Mutating a minibinder against a polymerase beta nucleotidyltransferase domain-containing protein

The target is a polymerase beta nucleotidyltransferase domain-containing protein from the Terrabacteria group.

Target sequence: MGTKPGLLGEDQRARLADAFKDYPCIIAAYQYGSTVRGLAGMLSDLDIALLLDETAPTGVALARVEGLLAHRIFRVLNGGPREVDVVSLNKCSLSFQHTVLRTGQVIYDANPEARRHYEWKVIQAYLDFEPTLRWMRRFQREGWLRRCGLT

Starting binder: MSEEELRELAERMNEELYVASSPEELERLLESYPPGQAELAEILLPSMIRKAEIALADPDISPSLRAVAEEGLPEFKEDLEIVRRFIRRNQ

Co-folded model of the target and the binder:
């Protein structure tokens, strides 16, 4: 059975797993849809998003890791994709994170519990926080926060 | 309390409620709260449940995100009942 158009197959994912394993900070990796990137990244053939733990490098060091990994993935796939892009979810906007999680496919899953926890947090943070704030403001207006000792 | 402070409190409580993995852990968490804060949990849990339900209603949702929402939904519904009993018991 084939995957969706553009998705990495089982054999391809297995070959990439060795590359991901060299970076213990990677909790999981996702392939995300050309549909979302088609509006902003039309030139990339393969888009990979990394979920990283707290031991990951930051700043320039992280950008270097992303670039080295993109290059390695490109070579492992023997030039099949025209271009490979690697980004870290942790530094991206919440909206982008949600888009990747909503439509993407897990292609590497080193810490399933950590990945599920992260995904739950994005569900909670992205969808409709404003009604919760509206309820808490009503609660505050009625003096409940004062009675709770929170003010 | 500013909107930012309220958001931070809600986010912290959401995390605490998620991490409490058993009825006993949830009871201990509720007991640790200042007076009245359990009532905020009663406000937050319906919101957490609704967000999971919205995610599950999305026909294009990825299998991974669906599994996460499916696992969480019944757990937080049970937690809501526990919070409500806690509040009644302590009034």

All structures and outcomes here come from computational predictions assessed at the interface, not from measurements.

Problem. Binder Tyr18 rests against target His117 and Trp120, while binder Leu44 grazes target Thr132. What do Y18M and L44Y do together?

Solution. They are predicted to be very harmful, and the starting design remains the running best. No reliable complex emerges, perhaps because an aromatic contact is lost or because the new tyrosine crowds the interface.

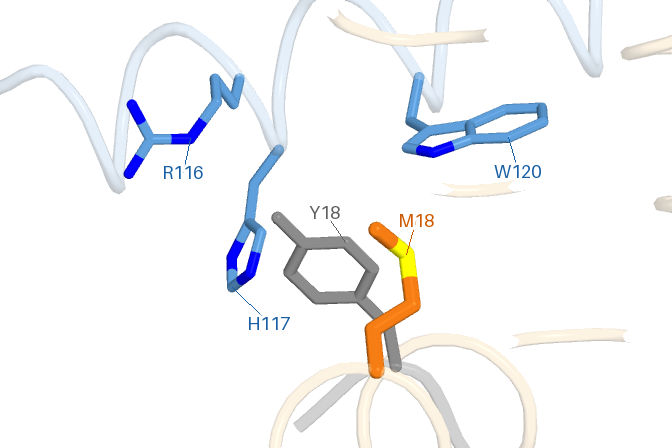
Y18M, with the old side chain gray, the new one orange, and target Arg116, His117 and Trp120 blue. Only one of the repeated predictions is pictured each time, with dashes for its possible hydrogen bonds; the text counts only contacts that most of the models share.

Problem. Pro35, in a binder loop, lightly brushes target Arg147, Cys148 and Gly149. How does P35R fare?

Solution. It ranks far worse and is dropped. The binder cannot be placed with confidence; arginine may loosen the loop or repel target Arg147.

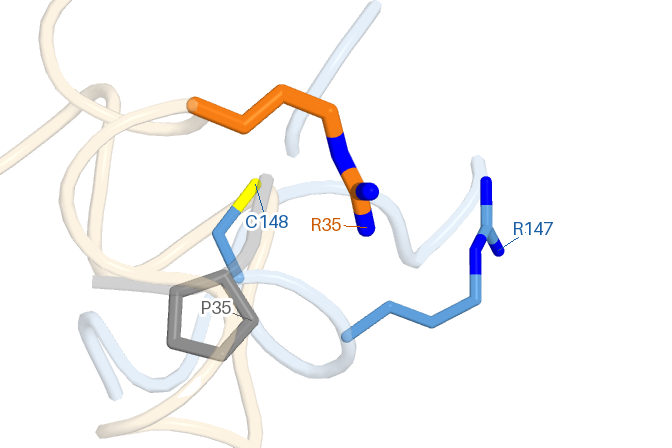
P35R overlaid on the earlier pose, near target Arg147 and Cys148.

Problem. Binder Tyr18 contacts target His117 and Trp120, and binder Ser64 hydrogen-bonds to target Arg115 and Glu119. What follows from Y18F with S64E?

Solution. The pair is computed to be strongly unfavorable and is discarded. The binding mode becomes uncertain. Glutamate may repel target Glu119, or the tyrosine hydroxyl may matter.

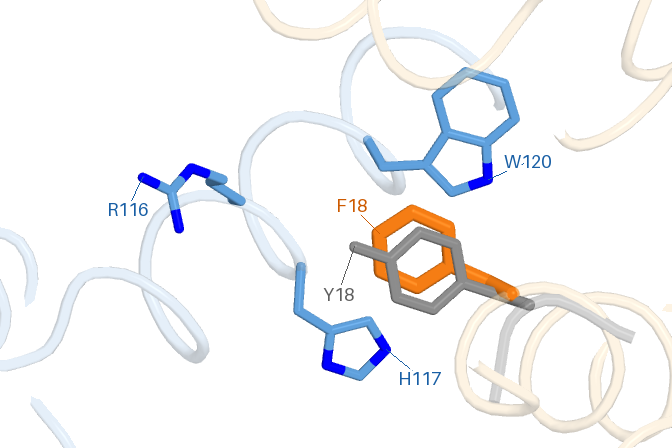
Y18F beside target Arg116, His117 and Trp120.

Problem. Binder Glu3 forms a salt bridge with target Arg137, near the like-charged target Glu130. Binder Leu65, on helix 4, nestles against target Leu101, Arg102, Glu119 and Ile123. How does a candidate with E3D and L65F rank?

Solution. It ranks better and becomes the running best. Asp3 keeps the salt bridge and meets target Leu133, while Phe65 retains leucine's partners and adds target His98. The ring may fill its site more fully, and the shorter acid may ease repulsion, but neither mutation can be credited alone.

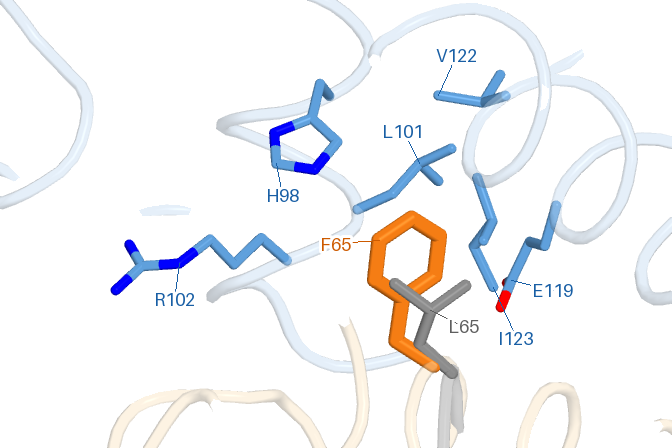
L65F among target His98, Leu101, Arg102, Glu119 and Ile123.

Problem. Ala55, on binder helix 3, only just reaches target Ile123. What does A55V do?

Solution. It is predicted to destabilize the complex and is not kept. Valine presses against Ile123 and binder Asp3 gains contact with target Arg137, but binder Met48 loses its backbone hydrogen bond to target Gln124. The extra bulk may nudge the helix.

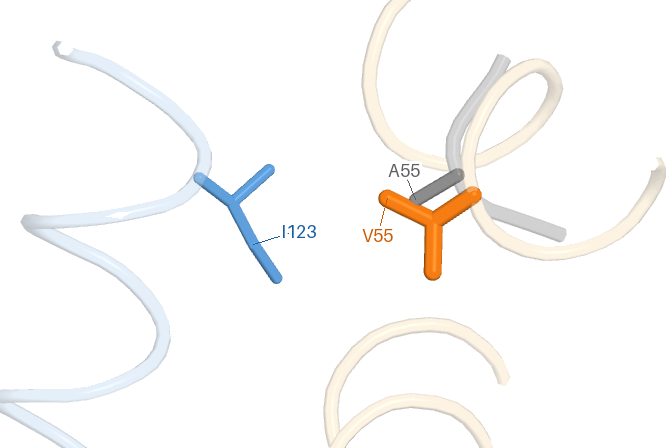
A55V beside target Ile123.

Problem. Binder Leu40 now has no consistent target contact, while binder Phe65 sits among target His98, Leu101, Arg102, Glu119 and Ile123. What comes of L40F with F65Y?

Solution. This candidate is expected to be a much weaker binder and is set aside. It has no dependable docked position. Burying a hydroxyl at position 65 could be costly, though L40F may also contribute.

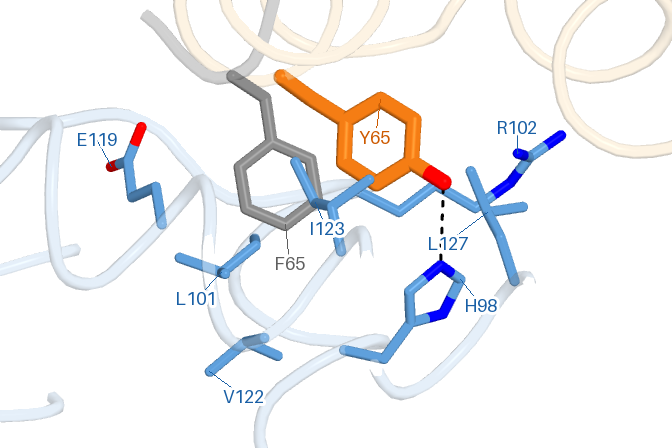
F65Y among target His98, Leu101, Arg102, Glu119 and Ile123.

Problem. Lys51, on binder helix 3, lies along target Gln124 and Leu127 and hydrogen-bonds to the Gln124 backbone. What is the effect of K51L?

Solution. It is predicted to be very harmful, so lysine stays. The modelled complex becomes unreliable, plausibly because leucine's side chain cannot supply that hydrogen bond.

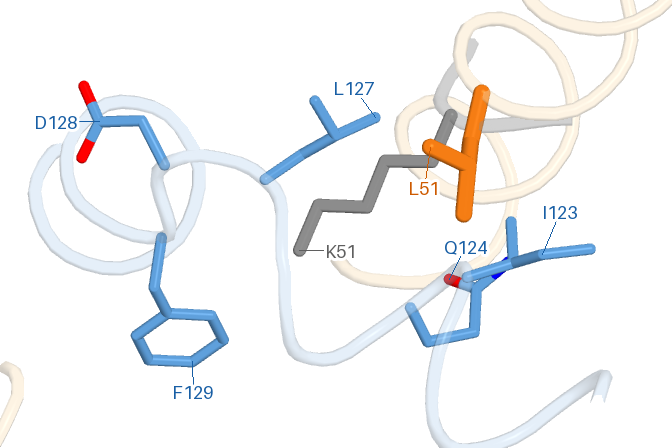
K51L overlaid on the earlier pose, near target Gln124, Leu127 and Asp128.

Problem. Binder Gln37 skims target Cys148 and Leu150, and binder Ile61 makes marginal contact with target Arg102. How do Q37M and I61D fare?

Solution. They rank far worse and are dropped. No convincing binding mode is found. An added acid might disturb the binder loop holding Asp58 and Asp60, but such faint contacts do not settle the cause.

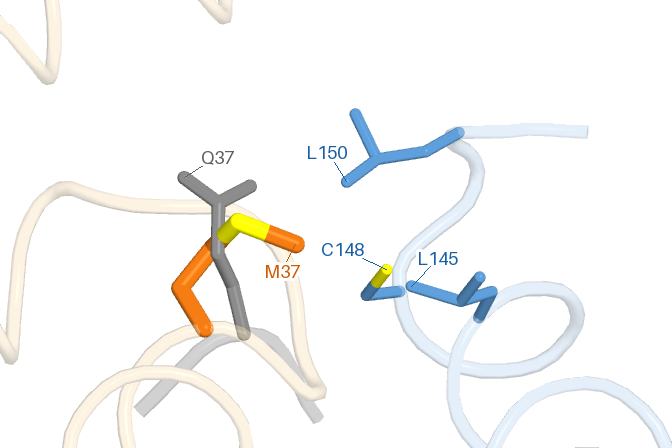
Q37M overlaid on the earlier pose, near target Leu145, Cys148 and Leu150.

Problem. Neither binder Tyr33, in a loop, nor binder Glu75, on helix 4, consistently touches the target. What happens with Y33W and E75R?

Solution. The pair is computed to be favorable and joins the running best. Neither new residue engages the target, so contacts do not explain the gain.

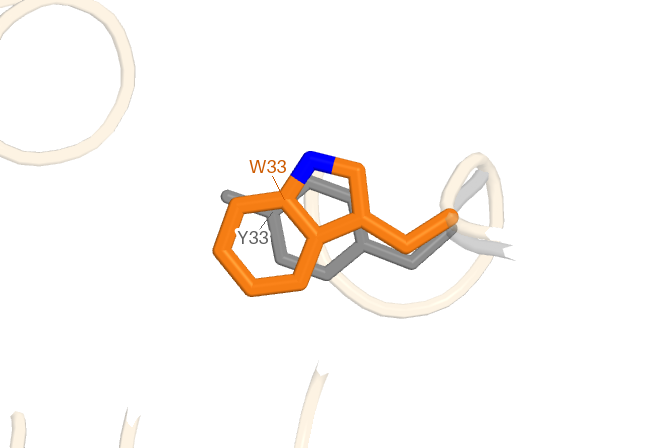
Y33W, with no target residue close enough to draw.

Problem. Binder Ala55 still grazes target Ile123. What does A55V do in this new background?

Solution. It is predicted to be harmless, ranking about the same, and is not adopted. Valine again meets Ile123, while binder Asp58 loses its packing against target Arg102. The two changes may offset each other.

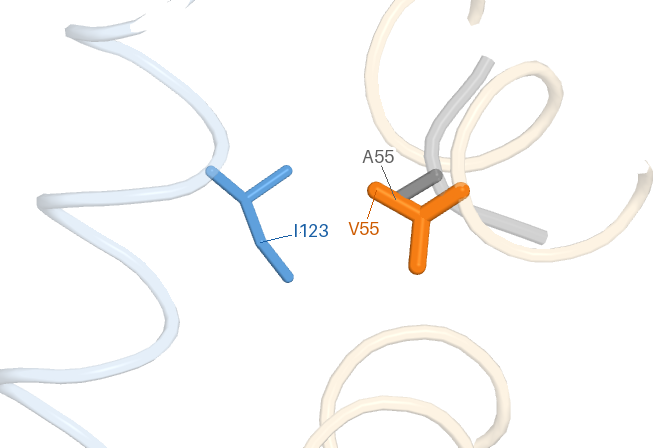
A55V next to target Ile123.

Problem. Ile82, on binder helix 4, has no lasting target contact. How does I82V rank?

Solution. It ranks about level with the running best, which stands. Valine makes no lasting contact either, so the interface probably does not miss the lost carbon.

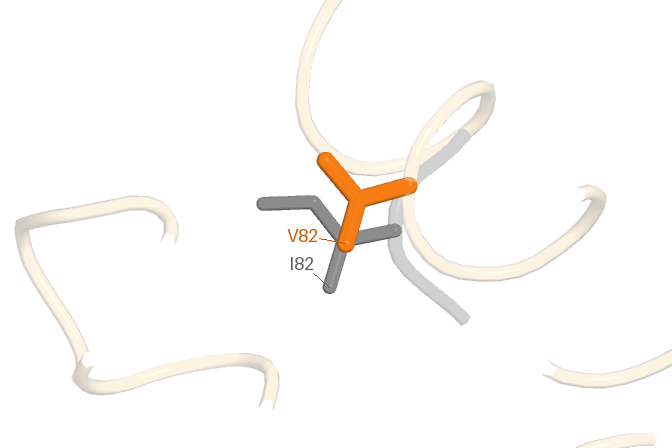
I82V, with no target residue within drawing range.

Problem. Binder Pro74, also on helix 4, has no regular partner on the target. What does P74E do?

Solution. It is predicted to be helpful and is carried forward. Glutamate gains no steady contact, so the benefit may be indirect: replacing proline restores a backbone NH and could steady the helix.

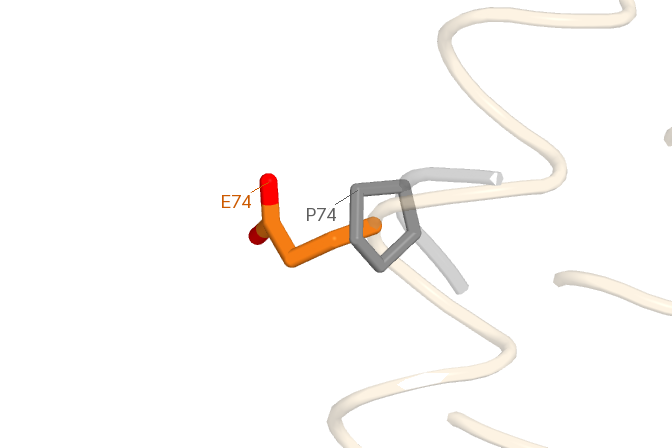
P74E, with no target residue near enough to show.

Problem. Binder Met1 hydrogen-bonds through its backbone to target Gln140, and binder Ile61 brushes target Arg102. What results from M1K with I61K?

Solution. The pair is predicted to destabilize the complex greatly and is rejected. Lys1 keeps the bond and settles against target Gln140 and Thr151, while Lys61 still only brushes Arg102. Binder Ser62 trades contact with target Thr103 for a hydrogen bond to the target Gly104 backbone, and binder Phe65 loses target Glu119. A positive charge near Arg102 may shift the binder loop, though neither mutation is tested alone.

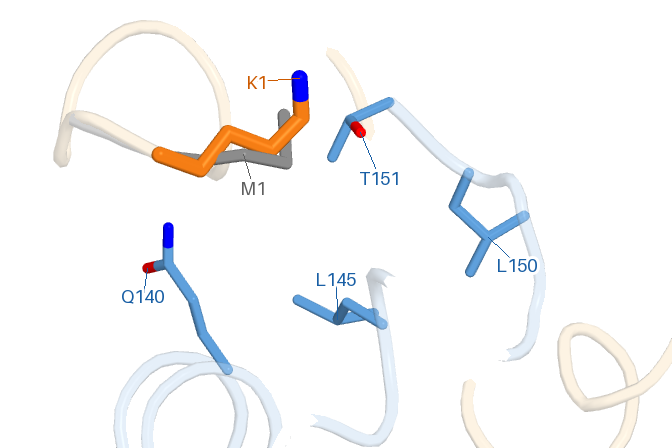
M1K near target Gln140, Leu145, Leu150 and Thr151.

Problem. Binder Ile43 leans on target Trp135 and Phe139, and binder Val68 on target Arg116, Glu119 and Trp120. How do I43P and V68Y fare?

Solution. They are computed to be highly unfavorable and are not kept. The binder's placement becomes uncertain. Proline may distort helix 3, and tyrosine may be too large for valine's site.

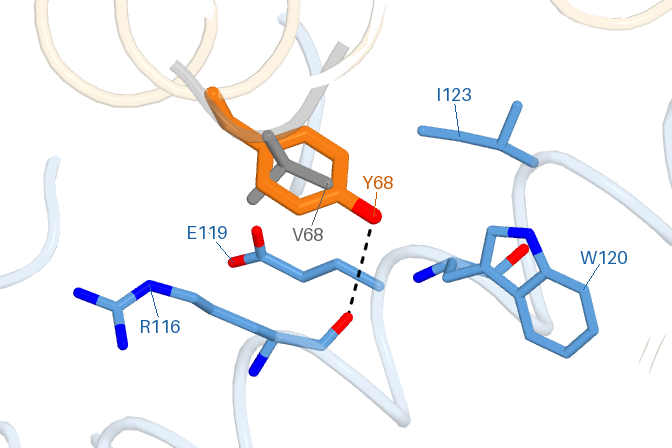
V68Y among target Arg116, Glu119, Trp120 and Ile123.

Problem. Binder Phe65 contacts target His98, Leu101, Arg102, Glu119 and Ile123. What is the effect of F65E?

Solution. A much weaker binder is expected, so phenylalanine stays. No trustworthy complex is modelled, probably because glutamate removes hydrophobic contact and puts a negative charge beside target Glu119.

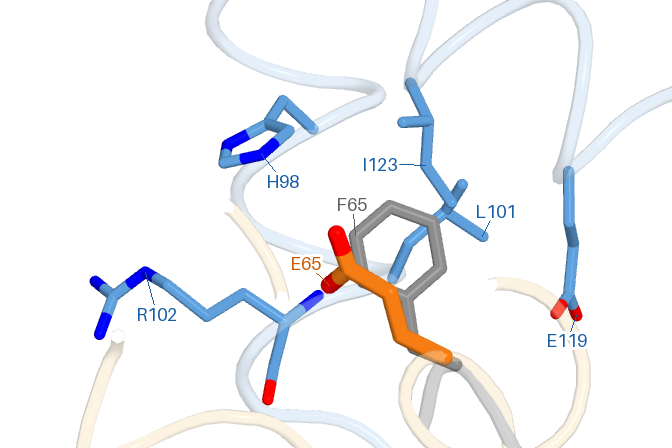
F65E among target His98, Leu101, Arg102, Glu119 and Ile123.

Problem. Binder Pro34 skims target Leu150, while binder Lys51 contacts target Gln124 and Leu127 and hydrogen-bonds to the Gln124 backbone. How does P34Q with K51V rank?

Solution. It ranks far worse and is discarded. Gln34 still skims Leu150. Val51 keeps Leu127 and, like binder Val68, gains target Ile123, but both it and binder Met48 lose their hold on Gln124. Together with K51L, this suggests that hydrophobic contact cannot replace lysine's hydrogen bond, although P34Q may share the blame.

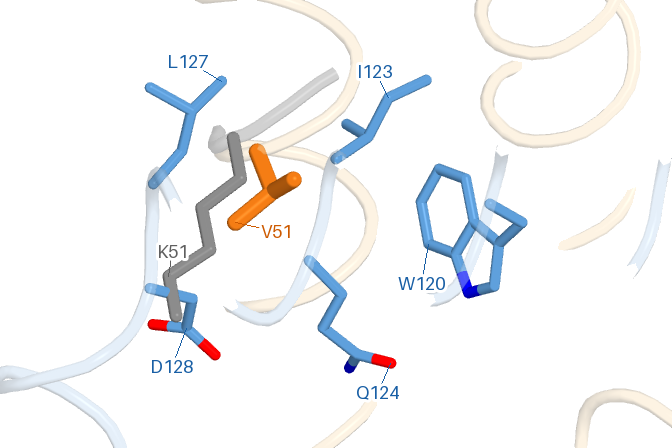
K51V near target Ile123, Gln124 and Leu127.

The overall best design carries E3D, Y33W, L65F, P74E and E75R. It ranks far better than the start, and its interface is predicted with confidence.

Final binder: MSDEELRELAERMNEELYVASSPEELERLLESWPPGQAELAEILLPSMIRKAEIALADPDISPSFRAVAEEGLERFKEDLEIVRRFIRRNQ

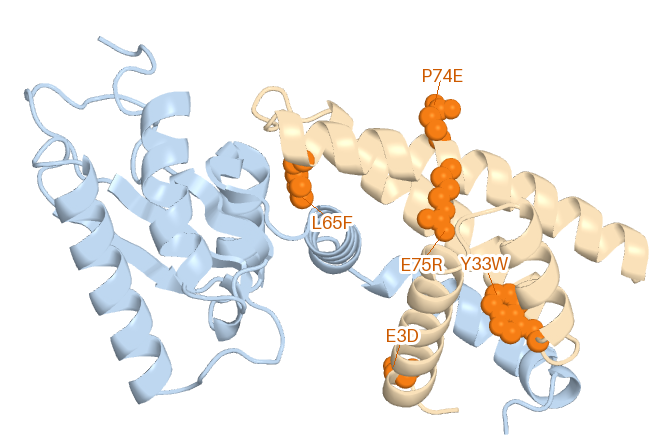
The final complex, with the target pale blue, the binder pale orange and the side chains that differ from the start as orange spheres.

Against this target, the predictions favor a hydrophobic side chain at binder position 65, with phenylalanine in the best design, and lysine at 51 to bond with the target Gln124 backbone. Single mutations support both. The best design also keeps binder Tyr18, Met48, Ala52, Val68 and Phe76 around target Trp120, and binder Ile43 against target Trp135 and Phe139.

Among polar contacts, the favored design pairs binder Asp3 with target Arg137, binder Asp58 and Asp60 with target Arg102, and the small binder Ser64 with target Arg115 and Glu119. Outside the interface, the predictions prefer binder Glu74 to proline, and binder Trp33 and Arg75 as a pair.

They disfavor glutamate at binder position 65, aliphatic replacements at 51 and arginine at 35, and valine at 55 brings no gain. Mutations at 18, 43, 61, 64 and 68, and tyrosine at 65, call for caution, although each ranks poorly alongside a second mutation and is never tested alone.